# Substitutions in a minibinder against a PRC-barrel domain-containing protein

The target was a PRC-barrel domain-containing protein.

Target sequence: MDKYIGRIVDIIYIDHNGKITQRRIEVLGVKDGRVRAKCLTSGAPRLFNEENILAMKPVGGGCNAS

Starting binder sequence: SMRMEAAKRALKELASALRRALRKGGVKSARLMMILRGAKEFVRENEVSASKLKMFYDAMRKVAKHIPGKDPEVERALRKLKRATDLL

The predicted pose of the binder on its target:
């Protein structure tokens, strides 16, 4: 997830109750197994447990700044 | 549509095959079982896009890595889901 800092990604996330959601986030930081992000659906800052991110896909795939 | 229903069915079949393979391999992970159940419930309870199904395919591949060795039923179900989502 460190390489996605500053990037917008789509994730599939499972919460501690087992509910799965798809979210679009802007990655702000990664520390101690947690991803600090802005949830673009709600506009609110969120803290995601990295181990509960089941899949991720960068938005716009071909627009990588390498 | 028939292609979307086939893809949903393929996902459910893959989740069941993964559950069976994990149990046969002696893998006791409540988290993995919760992931498999959650995936099946998500497609049942929600409108599902082709993009979401493709992301679920990636998630299920990660679950499959916890199976000791190769399981032909899982490998067949993975290919079936991949093909079904490519047709969407």
């Amino acid at each position: 997830m460190d390489k996605y800092i500053g990037r917008i990604v789509d994730i599939i996330y499972i919460d501690h109750n087992g509910k799965i959601t798809q979210r679009r986030i802007e990655v702000l930081g990664v520390k101690d197994g947690r991803v600090r992000a802005k949830c673009l659906t709600s506009g609110a800052p969120r803290l995601f447990n990295e181990e509960n991110i089941l899949a991720m896909k960068p938005v716009g795939g071909g627009c990588n700044a390498s | 549509s028939m292609r979307m229903e086939a893809a949903k069915r393929a996902l459910k079949e893959l989740a069941s095959a993964l559950r069976r393979a994990l149990r046969k391999g002696g893998v006791k992970s409540a988290r993995l079982m919760m992931i498999l159940r959650g995936a099946k419930e998500f497609v049942r309870e929600n409108e599902v896009s082709a993009s979401k199904l493709k992301m679920f395919y990636d998630a299920m591949r990660k679950v499959a890595k916890h199976i000791p060795g190769k399981d032909p039923e899982v490998e067949r179900a993975l290919r079936k889901l991949k093909r079904a989502t490519d047709l969407l």

All structures and outcomes described here were computed rather than measured, and remain plausible but untested predictions.

## Trial 1: Met55→Phe

Met55→Phe, in the binder's third helix, came out behind the starting design in the prediction. The methionine had nestled among target Asp10, Ile11, Ile12, Ala55 and Met56, whereas the variant could not be placed reliably. A flexible side chain probably follows this strand surface better than a rigid ring.

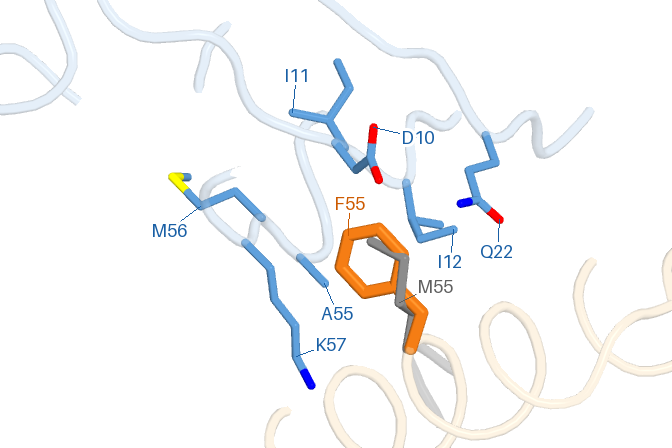
Binder Met55→Phe, with the old side chain in gray, the new one in orange and target residues, including Ile11, Ile12 and Met56, in blue. Only one of the repeated predictions is pictured each time, with dashes for its possible hydrogen bonds; the text goes by what most predictions agree on, which may be fewer bonds.

## Trial 2: Phe42→Trp

Predicted affinity was essentially unchanged by Phe42→Trp in the binder's second helix, and the starting design remained the running best. Both rings rested against target Ile20, so the larger indole found no additional partner.

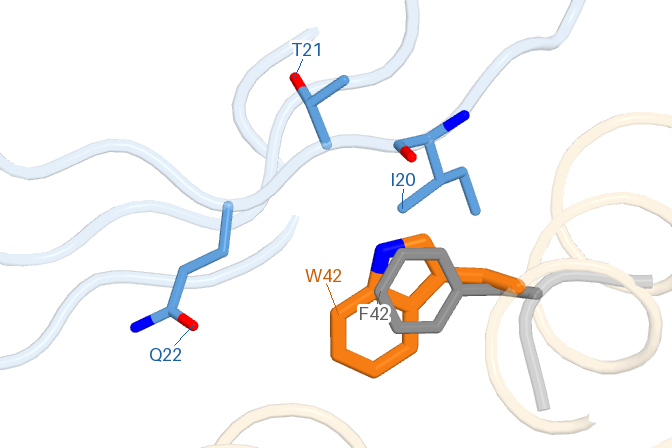
Binder Phe42→Trp with target Ile20, Thr21 and Gln22.

## Trial 3: Asp58→Lys

The charge reversal Asp58→Lys, in the third helix, was expected to hurt. The aspartate had only grazed target Ala55, yet with lysine the binder had no dependable placement. So slight a contact does not explain the loss.

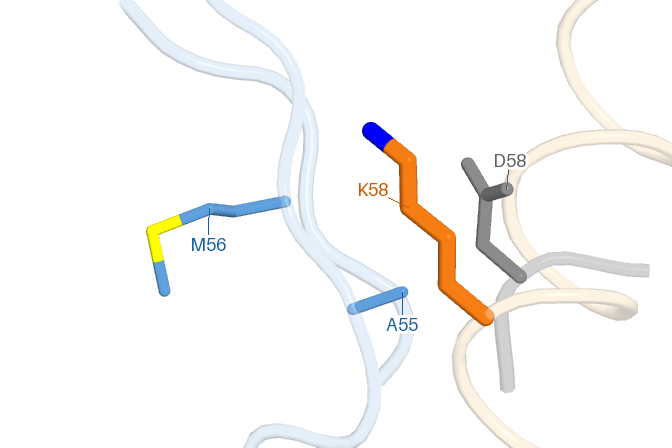
Binder Asp58→Lys beside target Ala55 and Met56.

## Trial 4: Phe56→Gln

With Phe56→Gln in its third helix, the binder was less likely to bind, by the model. The phenylalanine had covered target Ile12 and Ile20, and the glutamine variant gave no trustworthy complex. A polar amide is plausibly a poor neighbour for these isoleucines, whose side chains offer no hydrogen bonds.

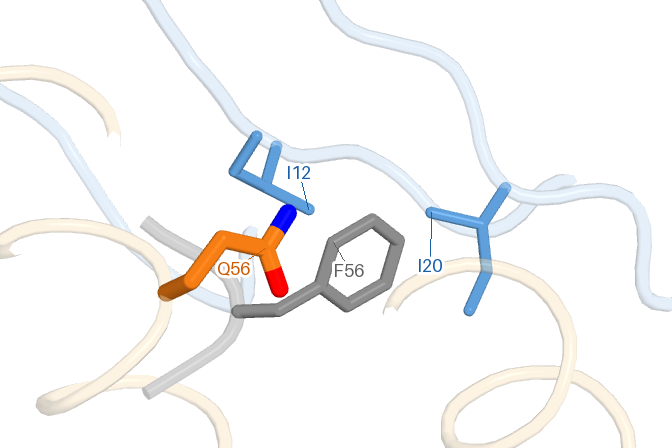
Binder Phe56→Gln with target Ile12 and Ile20.

## Trial 5: Met34→Val

Predicted affinity fell with Met34→Val in the second helix. The methionine had lain against target Ile14 and Gly18, while the variant's position was uncertain. Valine is shorter and less suited to helices, and either property could have contributed.

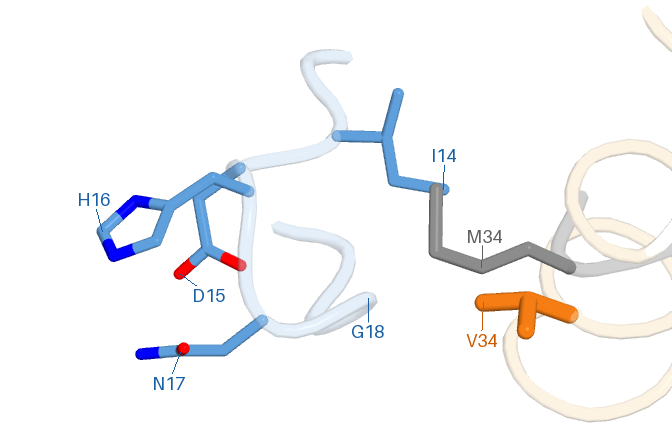
Binder Met34→Val beside the target segment from Ile14 to Gly18.

## Trial 6: Lys62→Trp

Lys62→Trp, in the third helix, trailed the running best in the prediction. The lysine had formed a hydrogen bond to the backbone of target Leu54; with tryptophan, no reliable arrangement emerged. A bulky indole may be unable to reach the backbone as a slender, amine-tipped chain can.

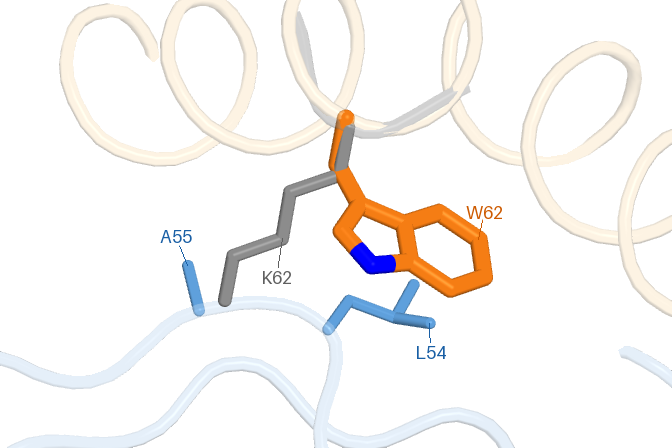
Binder Lys62→Trp, overlaid on the earlier design's pose, with target Leu54 and Ala55.

## Trial 7: Ala59→Trp

Ala59→Trp, also in the third helix, lowered predicted affinity. The alanine had sat directly against target Leu54, and the variant could not be positioned with confidence. Where a methyl group already reaches the target, there is probably too little room for tryptophan.

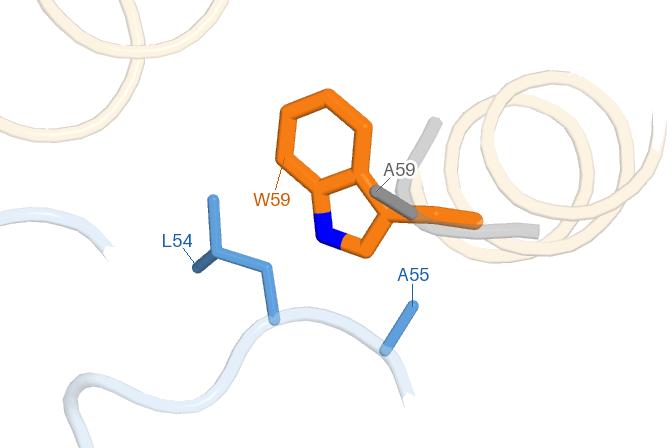
Binder Ala59→Trp with target Leu54 and Ala55.

## Trial 8: Lys52→Arg and Asp58→Gly

Together, the third-helix substitutions Lys52→Arg and Asp58→Gly were expected to hurt. The lysine had leaned on target Gln22 and the aspartate had skimmed target Ala55, but the new complex was too uncertain to interpret. Glycine can destabilize a helix, and both variants lacking binder Asp58 fared worse, although an effect of the arginine could not be excluded.

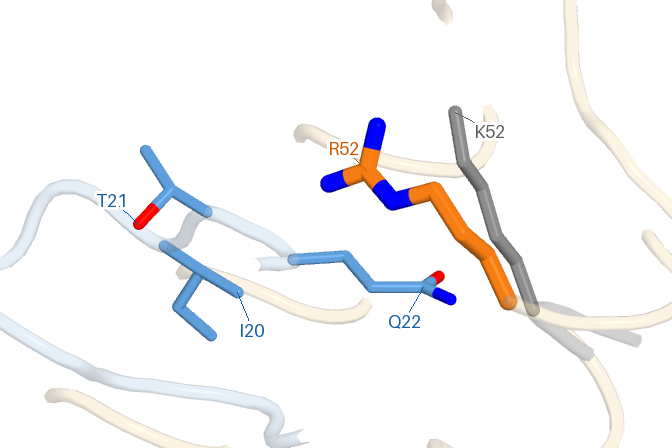
Binder Lys52→Arg, superimposed on the earlier design's pose, with target Ile20, Thr21 and Gln22.

## Trial 9: Ser51→Ala and Phe56→Val

Ser51→Ala and Phe56→Val, both in the third helix, came out about level with the running best in the prediction and were not kept. Neither serine nor alanine at position 51 touched the target consistently. Valine gave up the ring's contacts with target Ile12 and Ile20, and binder Met34 lost target Ile14. The ring thus seemed dispensable, which suggests that glutamine had suffered from its polarity, though the paired change leaves this uncertain.

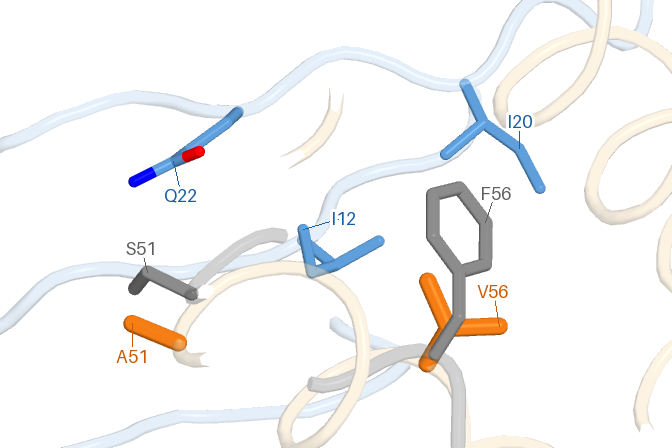
Binder Phe56→Val and Ser51→Ala with target Ile12, Ile20 and Gln22.

## Trial 10: Gly38→Trp and Lys62→Phe

Combining Gly38→Trp in the second helix with Lys62→Phe in the third made binding less likely, by the model. The glycine had lain just within reach of target Gly18 and Ile20, and the lysine had bonded to the backbone of target Leu54. The variant had no clear placement. Crowding by tryptophan, phenylalanine's inability to donate that hydrogen bond, or both could have been responsible.

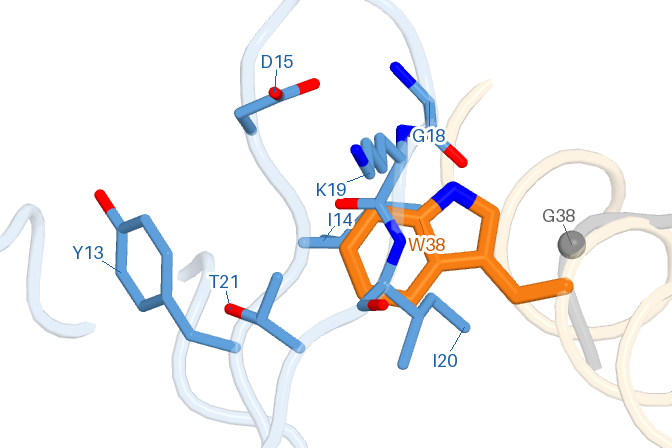
Binder Gly38→Trp, overlaid on the earlier design's pose, near target Ile14, Gly18 and Ile20.

## Trial 11: Ile35→Val

Predicted affinity dropped with Ile35→Val in the second helix, leaving the starting design as the running best. The isoleucine had spanned target Ile14 and Leu54, and the valine variant yielded no convincing complex. Removing even one carbon may have loosened this nonpolar fit.

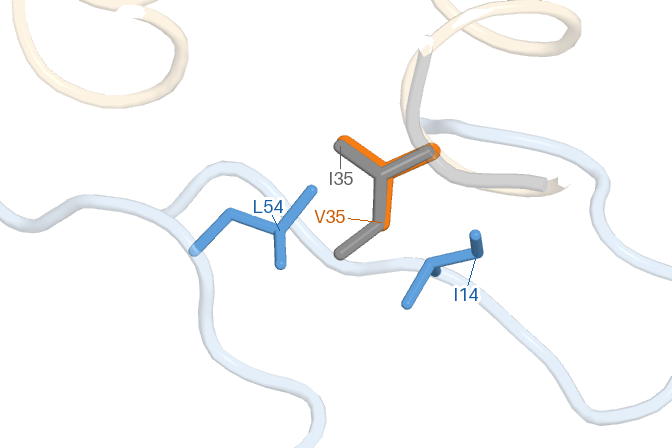
Binder Ile35→Val with target Ile14 and Leu54.

## Trial 12: Phe56→Met

Phe56→Met, in the third helix, came out far ahead in the prediction and became the running best. Phenylalanine had touched target Ile12 and Ile20; methionine kept only Ile20, while binder Ser51 gained a hydrogen bond to target Gln22. A pliable nonpolar chain may have let the helix settle more favourably, with reach that valine lacked and without glutamine's polarity. The contacts alone do not account for so large a gain.

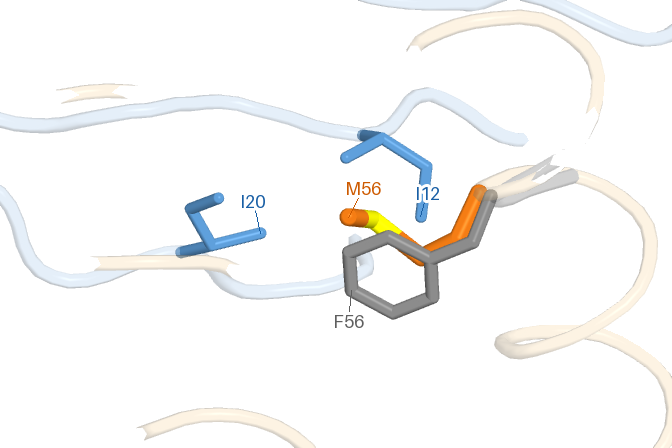
Binder Phe56→Met with target Ile12 and Ile20.

## Trial 13: Lys52→Phe

Predicted affinity rose when Lys52→Phe was added in the third helix, and the substitution was carried forward. Like the lysine, the ring lay against target Gln22, but it also reached target Ile12, probably burying more nonpolar surface. Binder Met56 shifted from target Ile20 to Ile12. The gain came despite binder Met34 parting from target Ile14 and binder Ser51 losing its bond to target Gln22.

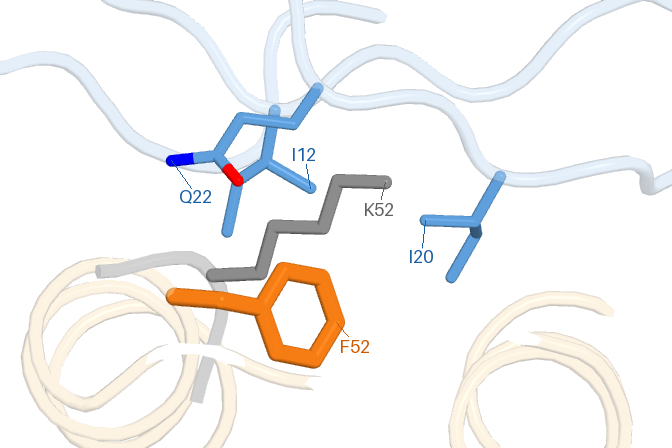
Binder Lys52→Phe with target Ile12, Ile20 and Gln22.

## Trial 14: Glu41→Arg and Phe42→Ala

Glu41→Arg and Phe42→Ala, in the second helix, were together expected to help, and both joined the running best. The glutamate had lacked a steady partner, whereas the longer arginine donated a hydrogen bond to the backbone of target Asn17, in a loop. The phenylalanine had covered target Ile20 and Thr21, while alanine merely brushed Ile20.

Elsewhere, binder Ser49 and Ser51 gained hydrogen bonds to target Gln22, and binder Met34 recovered target Ile14. Binder Phe52 stopped pressing against target Gln22, and binder Met56 left target Ile12. The arginine's bond or the space freed by alanine could have prompted this rearrangement, but neither substitution was tested alone.

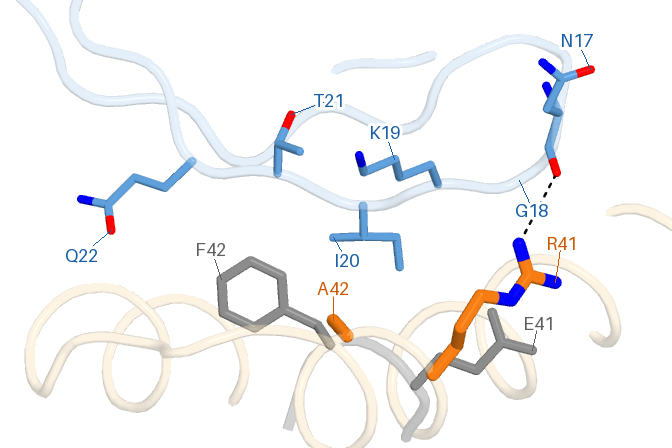
Binder Glu41→Arg and Phe42→Ala beside the target segment from Asn17 to Gln22.

## Trial 15: Ile35→Phe

Ile35→Phe, in the second helix, came out behind in the prediction and was set aside. In the running best the isoleucine touched target Leu54; phenylalanine kept this contact and added target Ile20. Meanwhile, binder Phe52 exchanged its packing against target Thr21 for Gln22. Since the smaller valine had also fared worse, this site appeared to depend on shape more than on added contact.

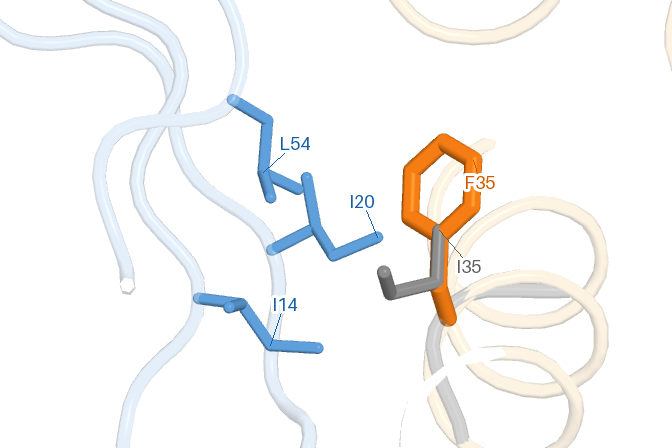
Binder Ile35→Phe with target Ile14, Ile20 and Leu54.

## Trial 16: Phe52→Trp

Phe52→Trp, in the third helix, left predicted affinity about the same, so phenylalanine stayed. Its ring had lain across target Ile12, Ile20 and Thr21, with its backbone hydrogen-bonded to target Gln22. Tryptophan preserved that bond, rested on target Ile12, Ile20 and Gln22, and added a hydrogen bond to the Ile20 backbone. Binder Ser49 lost its bond to target Gln22, which may have cancelled any benefit.

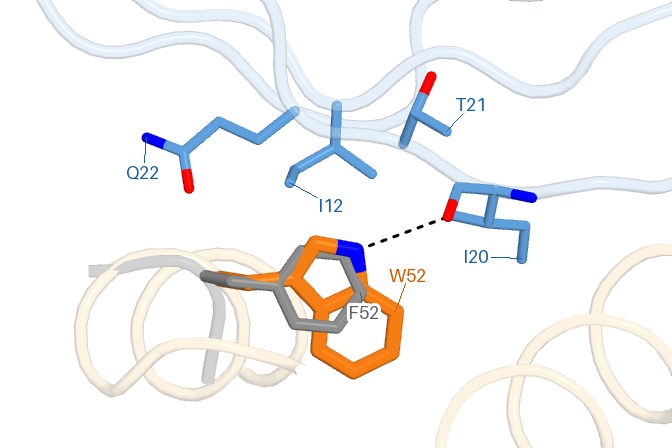
Binder Phe52→Trp with target Ile12, Ile20, Thr21 and Gln22.

## Trial 17: Arg31→Ala

Predicted affinity fell sharply with Arg31→Ala in the second helix, and the running best stood. The arginine had made hydrogen bonds to the backbone of target Glu51 and to target Asn52, both in a helix. With alanine, which cannot replace those bonds, the binder had no reliable placement. The arginine therefore probably served as a polar anchor.

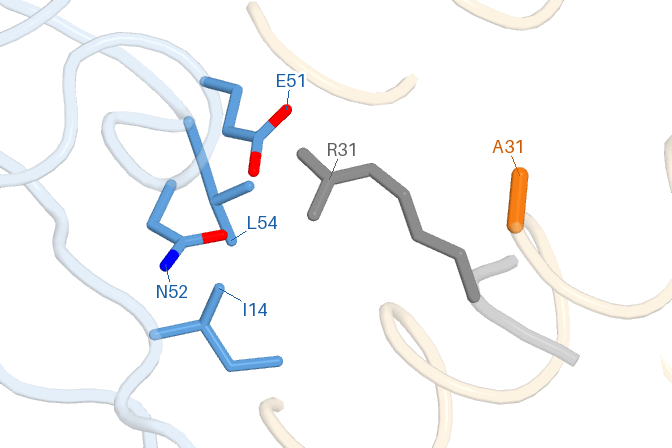
Binder Arg31→Ala, superimposed on the earlier design's pose, with target Ile14, Glu51, Asn52 and Leu54.

## The final design and the target's preferences

The best design overall was that of trial 14, carrying Glu41→Arg, Phe42→Ala, Lys52→Phe and Phe56→Met. It came out far ahead of the start in the prediction, with a confidently modelled interface.

Final binder sequence: SMRMEAAKRALKELASALRRALRKGGVKSARLMMILRGAKRAVRENEVSASFLKMMYDAMRKVAKHIPGKDPEVERALRKLKRATDLL

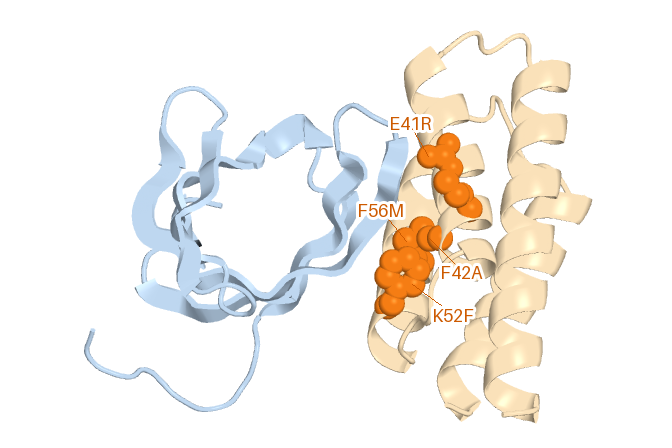
The final complex, with the target in pale blue, the binder in pale orange and side chains that differ from the start as orange spheres.

The predictions favoured a binder that covered the target's strands with closely fitted nonpolar side chains. On the third helix, this meant flexible methionines at 55 and 56, an aromatic ring at 52 over target Ile12 and Ile20, and a small alanine at 59 against target Leu54. On the second, it meant the reach of Met34 towards target Ile14 and Gly18, and the shape of Ile35 against target Leu54.

Around this core, the predictions favoured long hydrogen-bond donors directed at the target's backbone: binder Arg31 above all, at target Glu51, and binder Lys62 at target Leu54. Binder Arg41, reaching target Asn17, was supported only in combination with Ala42. Binder Ser49, Ser51 and the backbone of Phe52 supplied partners for target Gln22.

The changes to avoid, by the model, were aromatic bulk at binder positions 35, 55, 59 and 62, shortening to valine at 34 or 35, a polar amide at 56, charge reversal at 58 and, most of all, removal of the arginine side chain at 31.